# Reading a nanobody interface on a carrier domain

The starting design is a 126-residue nanobody whose CDR2 and CDR3 loops lie across a carrier domain-containing protein from Bacillota. The target sequence may be just one domain of that protein.

Target: MQDLLQELESHIRTRYEIEEDDDDFTVDVHLFDYGYIDSIGATALIAHIEKTYGIAVTNQDLMLYPMNTVREIATFIHTKKGA

Starting design: QVQLVESGGGLVQAGGSLRLSCAASGLTFSNYDPAWFRRAPGKEREFVAAIMALVEWAYYADSVKGRFTISRDHAKNTVSLQMNSLRPEDTAVYYCAALRVTRGRGKRLLDRVDYWGQGTRVTVSA

All structures here, and all verdicts on whether a change helps, harms or preserves binding, are computed rather than measured. Numbering runs sequentially along each chain, with no antibody scheme. Target residues are always marked as such, and the rest belong to the binder.

In CDR2, M52 and W57 share a largely hydrophobic patch around target F32 and A42, while Y59 rests against target H30 and F32. CDR3 meets an acidic loop, where R108 forms a salt bridge with target D33. The binder's own D33, in CDR1, hydrogen-bonds to target S39, and framework K65 pairs with target E72.

Each trial is made from, and compared with, the best design so far, called the baseline.

## The face over the target's helices

### Trial 1

Problem: Might the variant with D33P, V55D and K107G be expected to bind the target more poorly?

Solution: Yes, poorer binding is expected, and the variant has no reliable placement. Proline cannot make the side-chain hydrogen bond from binder D33 to target S39. V55D puts a charge against target T43 and I46, and K107G removes a light CDR3 contact. Any of these could contribute.

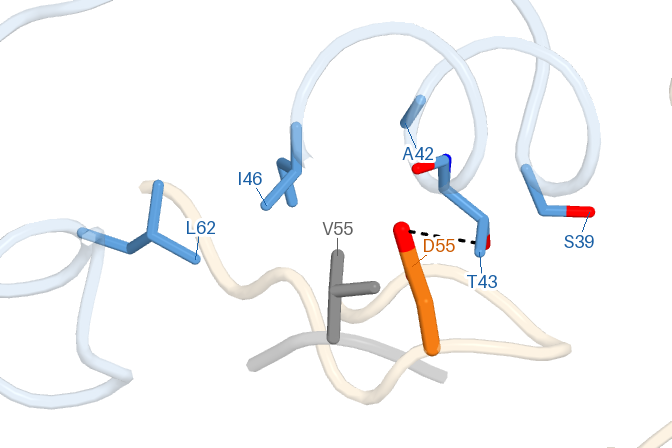
V55D beside target T43 and I46, with the old side chain gray, the new one orange and target residues blue. These views use one predicted model apiece and draw its polar contacts as dashes; the text counts only contacts that most of the models share.

### Trial 2

Problem: Are M52W and W57I likely to make the binder stickier toward the target?

Solution: No, it is predicted to be less sticky. In the baseline, W57 spreads over target F32, A42, I46, L62 and M67, with M52 alongside. Shrinking one and enlarging the other may spoil their joint fit, though the variant's position is too uncertain to show this.

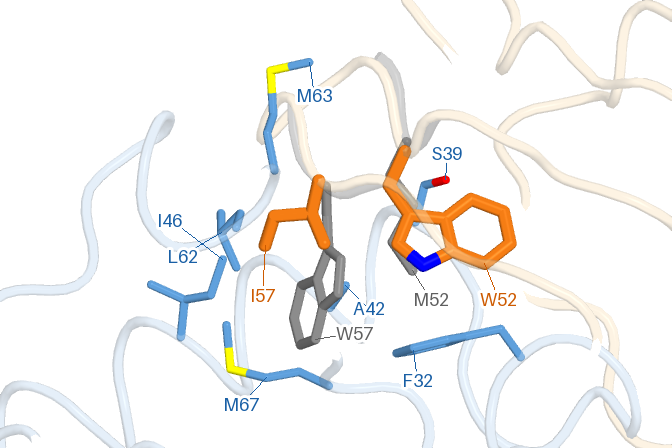
W57I and M52W, laid onto the earlier design's pose, near target F32, A42, I46 and L62.

### Trial 3

Problem: Do L54I and R103E impair binding of this binder to the target?

Solution: No, they improve predicted binding, and both join the baseline. Position 54 shifts from target S39 and I40 to target T43. In CDR3, R103 hydrogen-bonds to target G35 and D38, whereas E103 only grazes the latter. V101 also loses its backbone bond to target S39, and D62 approaches the like charge of target E72. These contacts do not explain the gain.

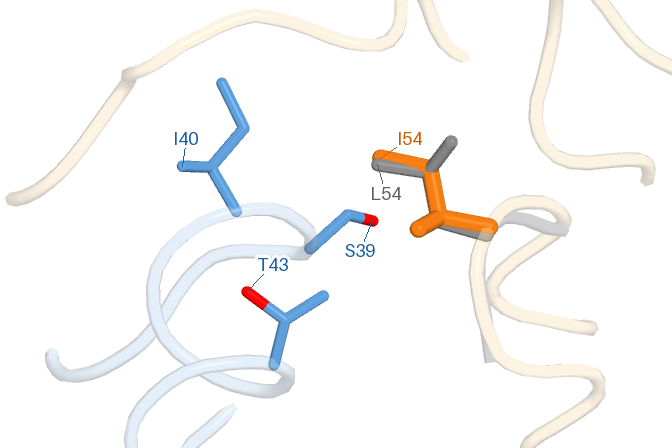
L54I with target S39, I40 and T43.

## The target's acidic loop and the interface rim

### Trial 4

Problem: Do Y59H and K107N weaken or strengthen this binder's grip on the target?

Solution: They weaken the predicted grip, leaving no dependable pose. Y59 lies against target H30 and F32, while K107 only skims target D33, Y34 and G35. Histidine's smaller, more polar ring may cover the aromatic patch less well, but the two changes are not separated.

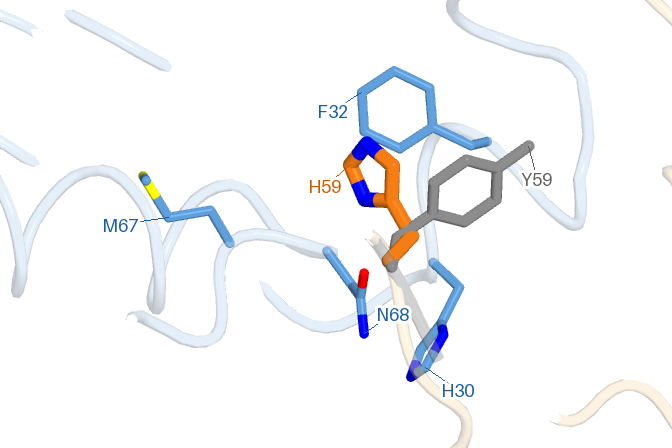
Y59H with target H30, F32, M67 and N68.

### Trial 5

Problem: Would you expect R112K to help this binder engage the target?

Solution: No, it is expected to hinder engagement severely, and no convincing complex emerges. R112, in CDR3, only brushes target F32, D38 and S39, so its contacts do not explain the size of the loss. Since lysine keeps the charge, arginine's shape or wider hydrogen-bonding reach may matter, perhaps in supporting the loop.

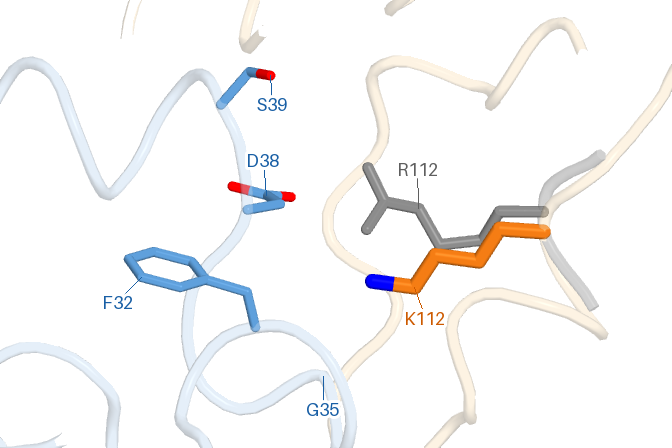
R112K with target F32, G35, D38 and S39.

### Trial 6

Problem: Might the variant with E56K, E103D and R112F be expected to bind more poorly?

Solution: Yes, far poorer binding is expected, with no settled placement. E56K reverses a charge beside target N59, and E103D shortens a side chain that scarcely reaches target D38. R112F is a plausible cause given trial 5, although its share is unknown.

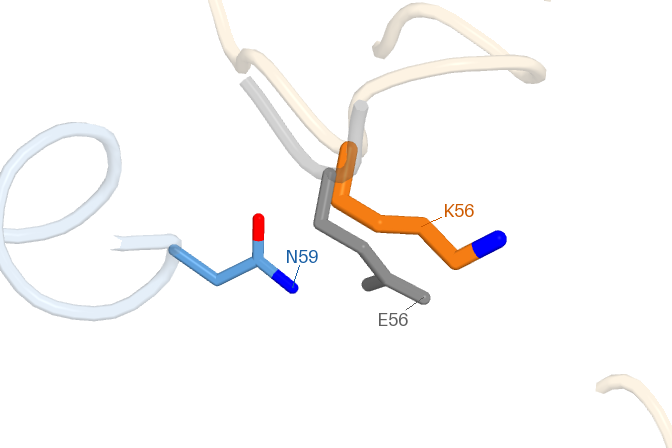
E56K beside target N59.

### Trial 7

Problem: Are A58V, G104P and G106N likely to make the binder stickier?

Solution: No, the prediction is a less sticky binder with an uncertain pose. In the baseline, A58 makes a backbone hydrogen bond to target L62, G106 makes one to target G35, and G104 lies near target D38. Glycine permits backbone angles that proline cannot adopt, so the CDR3 turn may be distorted. A bulkier residue at 58 could also interfere.

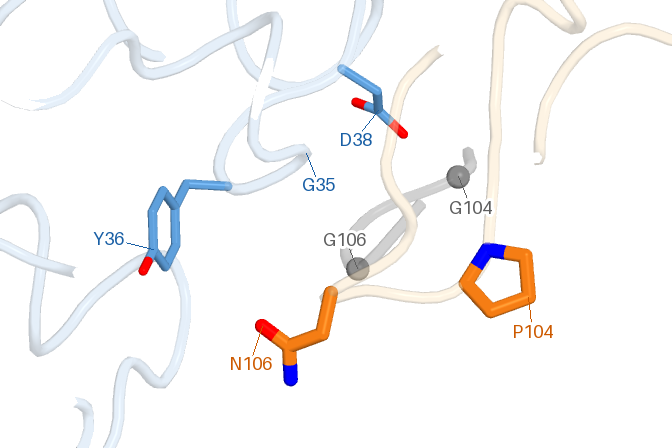
G106N and G104P with target G35, Y36 and D38.

### Trial 8

Problem: Do D33N and E103Y impair binding to the target?

Solution: Yes, predicted binding is greatly impaired, and the binder cannot be placed with confidence. Asparagine can still hydrogen-bond, but it may be a weaker partner for target S39 than the charged binder D33. Tyrosine adds a large ring near target D38. Either could be responsible.

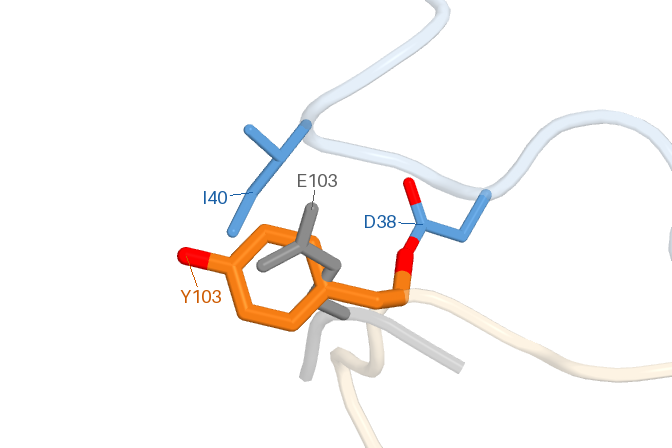
E103Y with target D38 and I40.

## CDR2 and the neighbouring loops

### Trial 9

Problem: Do V55I, E56P and A58P weaken or strengthen the grip on the target?

Solution: They strengthen the modelled grip, and all three enter the baseline. I55 keeps target T43 and trades target I46 for target A42. P56 still meets target N59, while P58 leans on target M63 in place of alanine's backbone bond to target L62. Elsewhere, I54 gains target S39 and I40, and D62 is no longer close to target E72. The prolines may stiffen CDR2 in a suitable shape, but credit belongs to the set.

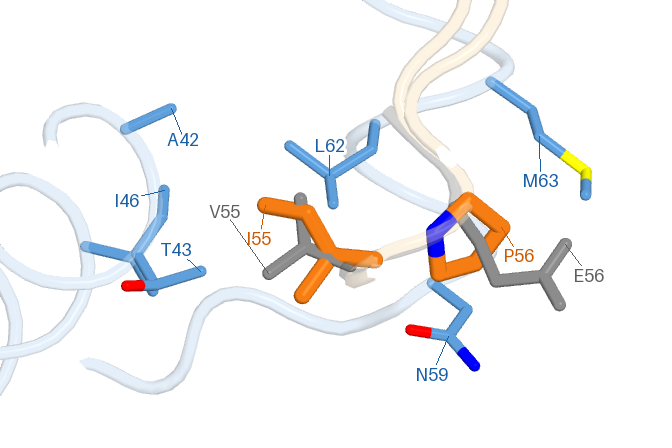
V55I and E56P with target A42, T43, I46 and N59.

### Trial 10

Problem: Would you expect M52Y and L109E to help the binder engage?

Solution: No, they are predicted to hinder engagement greatly, and the pose is unresolved. Flexible M52 fits among target F32, S39 and A42, where a rigid ring may not. L109 lies against target F32 and D33, so glutamate would bring negative charge beside both a nonpolar ring and another acid.

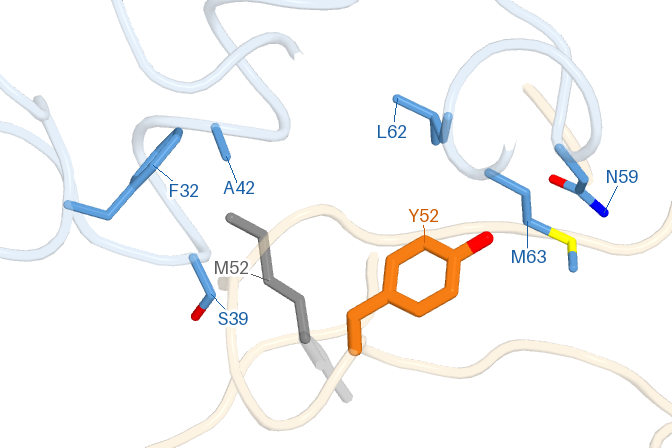
M52Y near target F32, S39 and A42.

### Trial 11

Problem: Might the P34M variant be expected to bind more poorly?

Solution: No, it is expected to bind better, and M34 joins the baseline. Neither residue at this CDR1 position touches the target steadily. Elsewhere, R105 gains contact with target I37, while I54 loses target S39 and L109 loses target F32. The benefit appears indirect, perhaps arising from a freer backbone or better packing inside the nanobody.

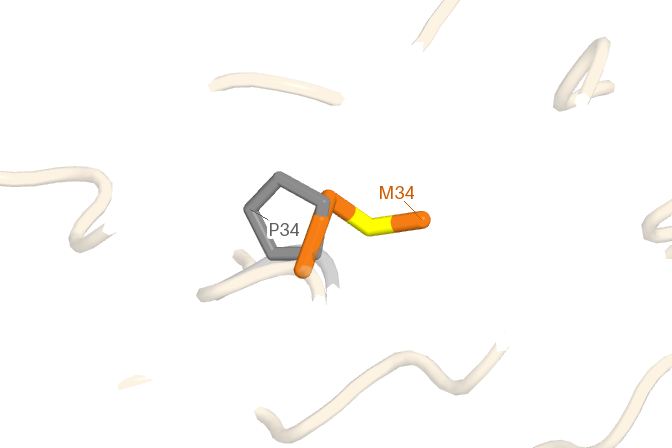
P34M, with no target residue close enough to draw.

## Around target H30 to D38

### Trial 12

Problem: Are E103R and R108Q likely to make the binder stickier?

Solution: No, it is predicted to be far less sticky, with no trustworthy pose. R108 lies along target D33 and Y34, making a salt bridge to the aspartate and a hydrogen bond to its backbone. Neutral glutamine cannot keep the salt bridge. E103R restores the starting residue near target D38, so suspicion falls mainly on R108Q, without proof.

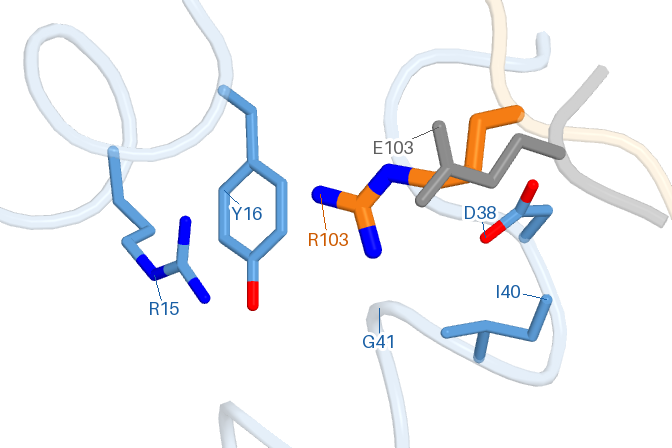
E103R near target R15, Y16, D38 and I40.

### Trial 13

Problem: Do P58A and Y59L impair binding?

Solution: Yes, computed binding is severely impaired. A58 gives up proline's contact with target M63 and recovers the backbone bond to target L62. L59 keeps target F32 but loses target H30. V101 also leaves target I40, and D62 again nears the like charge of target E72. Losing the aromatic ring, the proline's rigidity or both could account for the drop.

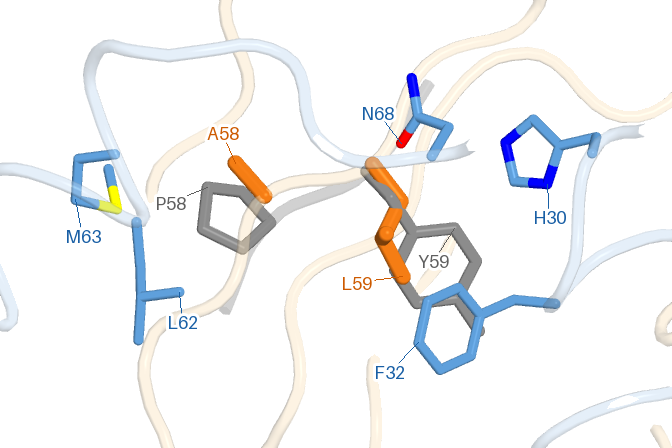
Y59L and P58A with target H30, F32, L62 and M63.

### Trial 14

Problem: Do L99V and K107R weaken or strengthen the grip?

Solution: Neither. The predicted grip is essentially unchanged, and the baseline stays as it is. Position 99 in CDR3 has no steady target contact either way, and R107, like lysine, only skims target Y34 and G35. Y60 gains a backbone bond to target N68 as R105 loses target I37. These peripheral sites seem to tolerate this conservative pair.

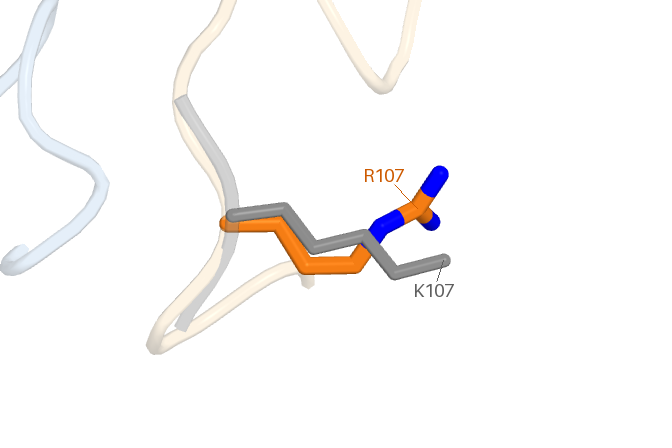
K107R, with no target residue near enough to be shown.

### Trial 15

Problem: Would you expect M52T and L109R to help engagement?

Solution: No, they are expected to hinder it greatly, and no reliable complex results. Threonine may be too short to fill methionine's place among target F32, S39 and A42. L109 rests against target D33 and shares a backbone hydrogen bond with it. Arginine might seem suited to that acid, yet variants with either charge at 109 fare badly. Both also replace M52, so the cause stays open.

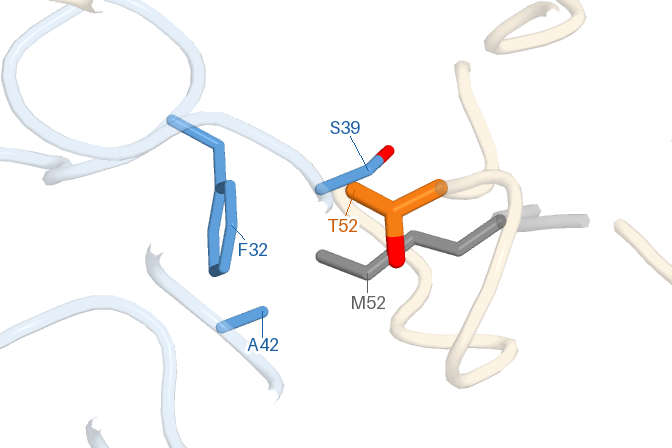
M52T with target F32, S39 and A42.

### Trial 16

Problem: Might the variant with E103Y, R108V and R112H be expected to bind more poorly?

Solution: Yes, much poorer binding is expected, and its placement is uncertain. Valine cannot reproduce the salt bridge from R108 to target D33. E103 and R112 touch target D38 only lightly, but trial 5 shows how sensitive position 112 is. Removing both arginines from beside an acidic loop probably contributes, and the added tyrosine may too.

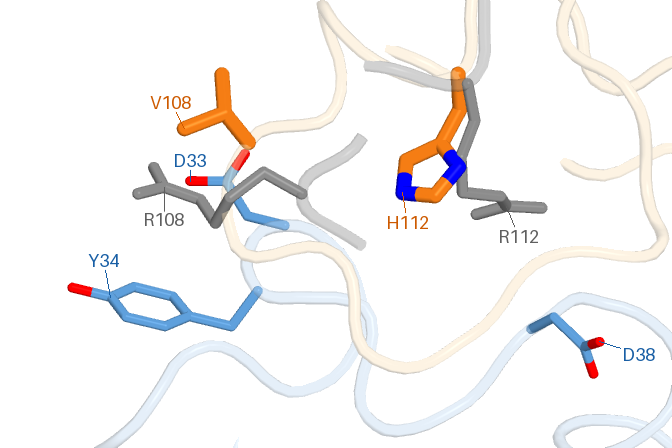
R108V and R112H with target D33, Y34 and D38.

### Trial 17

Problem: Are E103S and L110I likely to make the binder stickier?

Solution: Yes, it is predicted to be stickier, and both changes join the baseline. E103 grazes target D38 and I40, whereas S103 has no steady contact, and neither does position 110 before or after. Y60 gains a backbone bond to target N68, while G104 loses one to target D38. Serine may relieve repulsion from that aspartate, although L110I could also help from within CDR3.

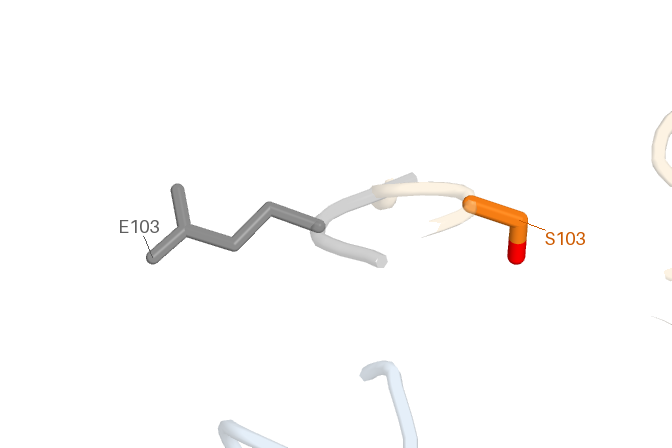
E103S, with the old binder laid onto the new pose and no target residue close enough to draw.

### Trial 18

Problem: Do Y59H and G104A impair binding?

Solution: Yes, predicted binding is impaired. H59 keeps tyrosine's contacts with target H30 and F32, but its surroundings shift. W57 loses target F32, binder D33 and A50 gain it, and F47 reaches target H30. A104 loses glycine's faint contact with target D38. Less favorable aromatic packing would fit trial 4, although a restricted CDR3 backbone is also possible.

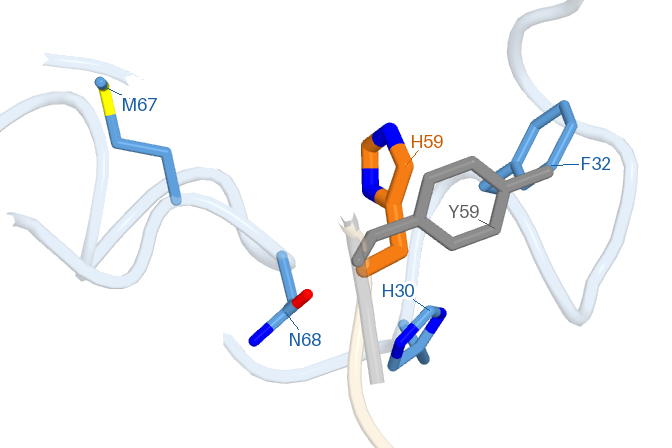
Y59H among target H30, F32, M67 and N68.

## The whole interface

The best design comes from trial 17 and is predicted to bind far better than the start, with a confidently modelled interface. It carries P34M, L54I, V55I, E56P, A58P, R103S and L110I.

Final design: QVQLVESGGGLVQAGGSLRLSCAASGLTFSNYDMAWFRRAPGKEREFVAAIMAIIPWPYYADSVKGRFTISRDHAKNTVSLQMNSLRPEDTAVYYCAALRVTSGRGKRLIDRVDYWGQGTRVTVSA

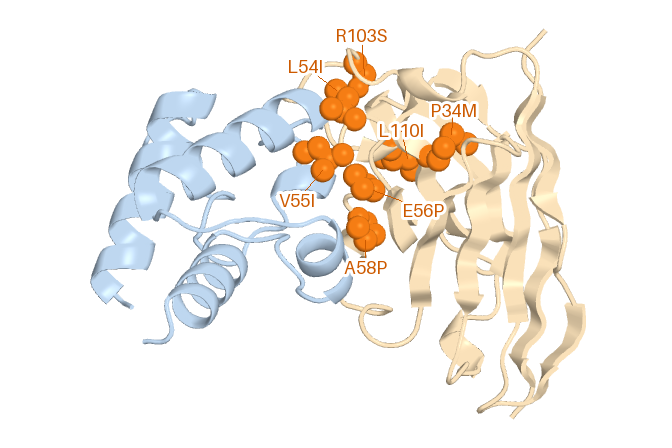
The final complex, with the target pale blue, the binder pale orange and side chains that differ from the start as orange spheres.

The predictions favor a hydrophobic CDR2: flexible M52 and broad W57 around target F32 and A42, and aromatic Y59 against target H30 and F32. Isoleucines at 54 and 55 cover target T43, and prolines at 56 and 58 meet target N59, L62 and M63. Around this core, binder D33 hydrogen-bonds to target S39, the Y60 backbone bonds to target H30 and N68, and K65 pairs with target E72.

In CDR3, they favor arginines facing acids, with R108 at target D33 and R105 at target E17, supported by backbone bonds from G106 and L109. A small neutral residue appears to suit position 103. Only arginine at 112 and methionine at 34 are backed by single-change trials, and both matter despite little or no direct contact.

The predictions argue against replacing R112, even with lysine. More tentatively, because these changes come in groups, they disfavor resizing M52, shrinking W57 or Y59, putting charge at 55 or 109, neutralizing binder D33 or R108, and replacing the glycines at 104 and 106.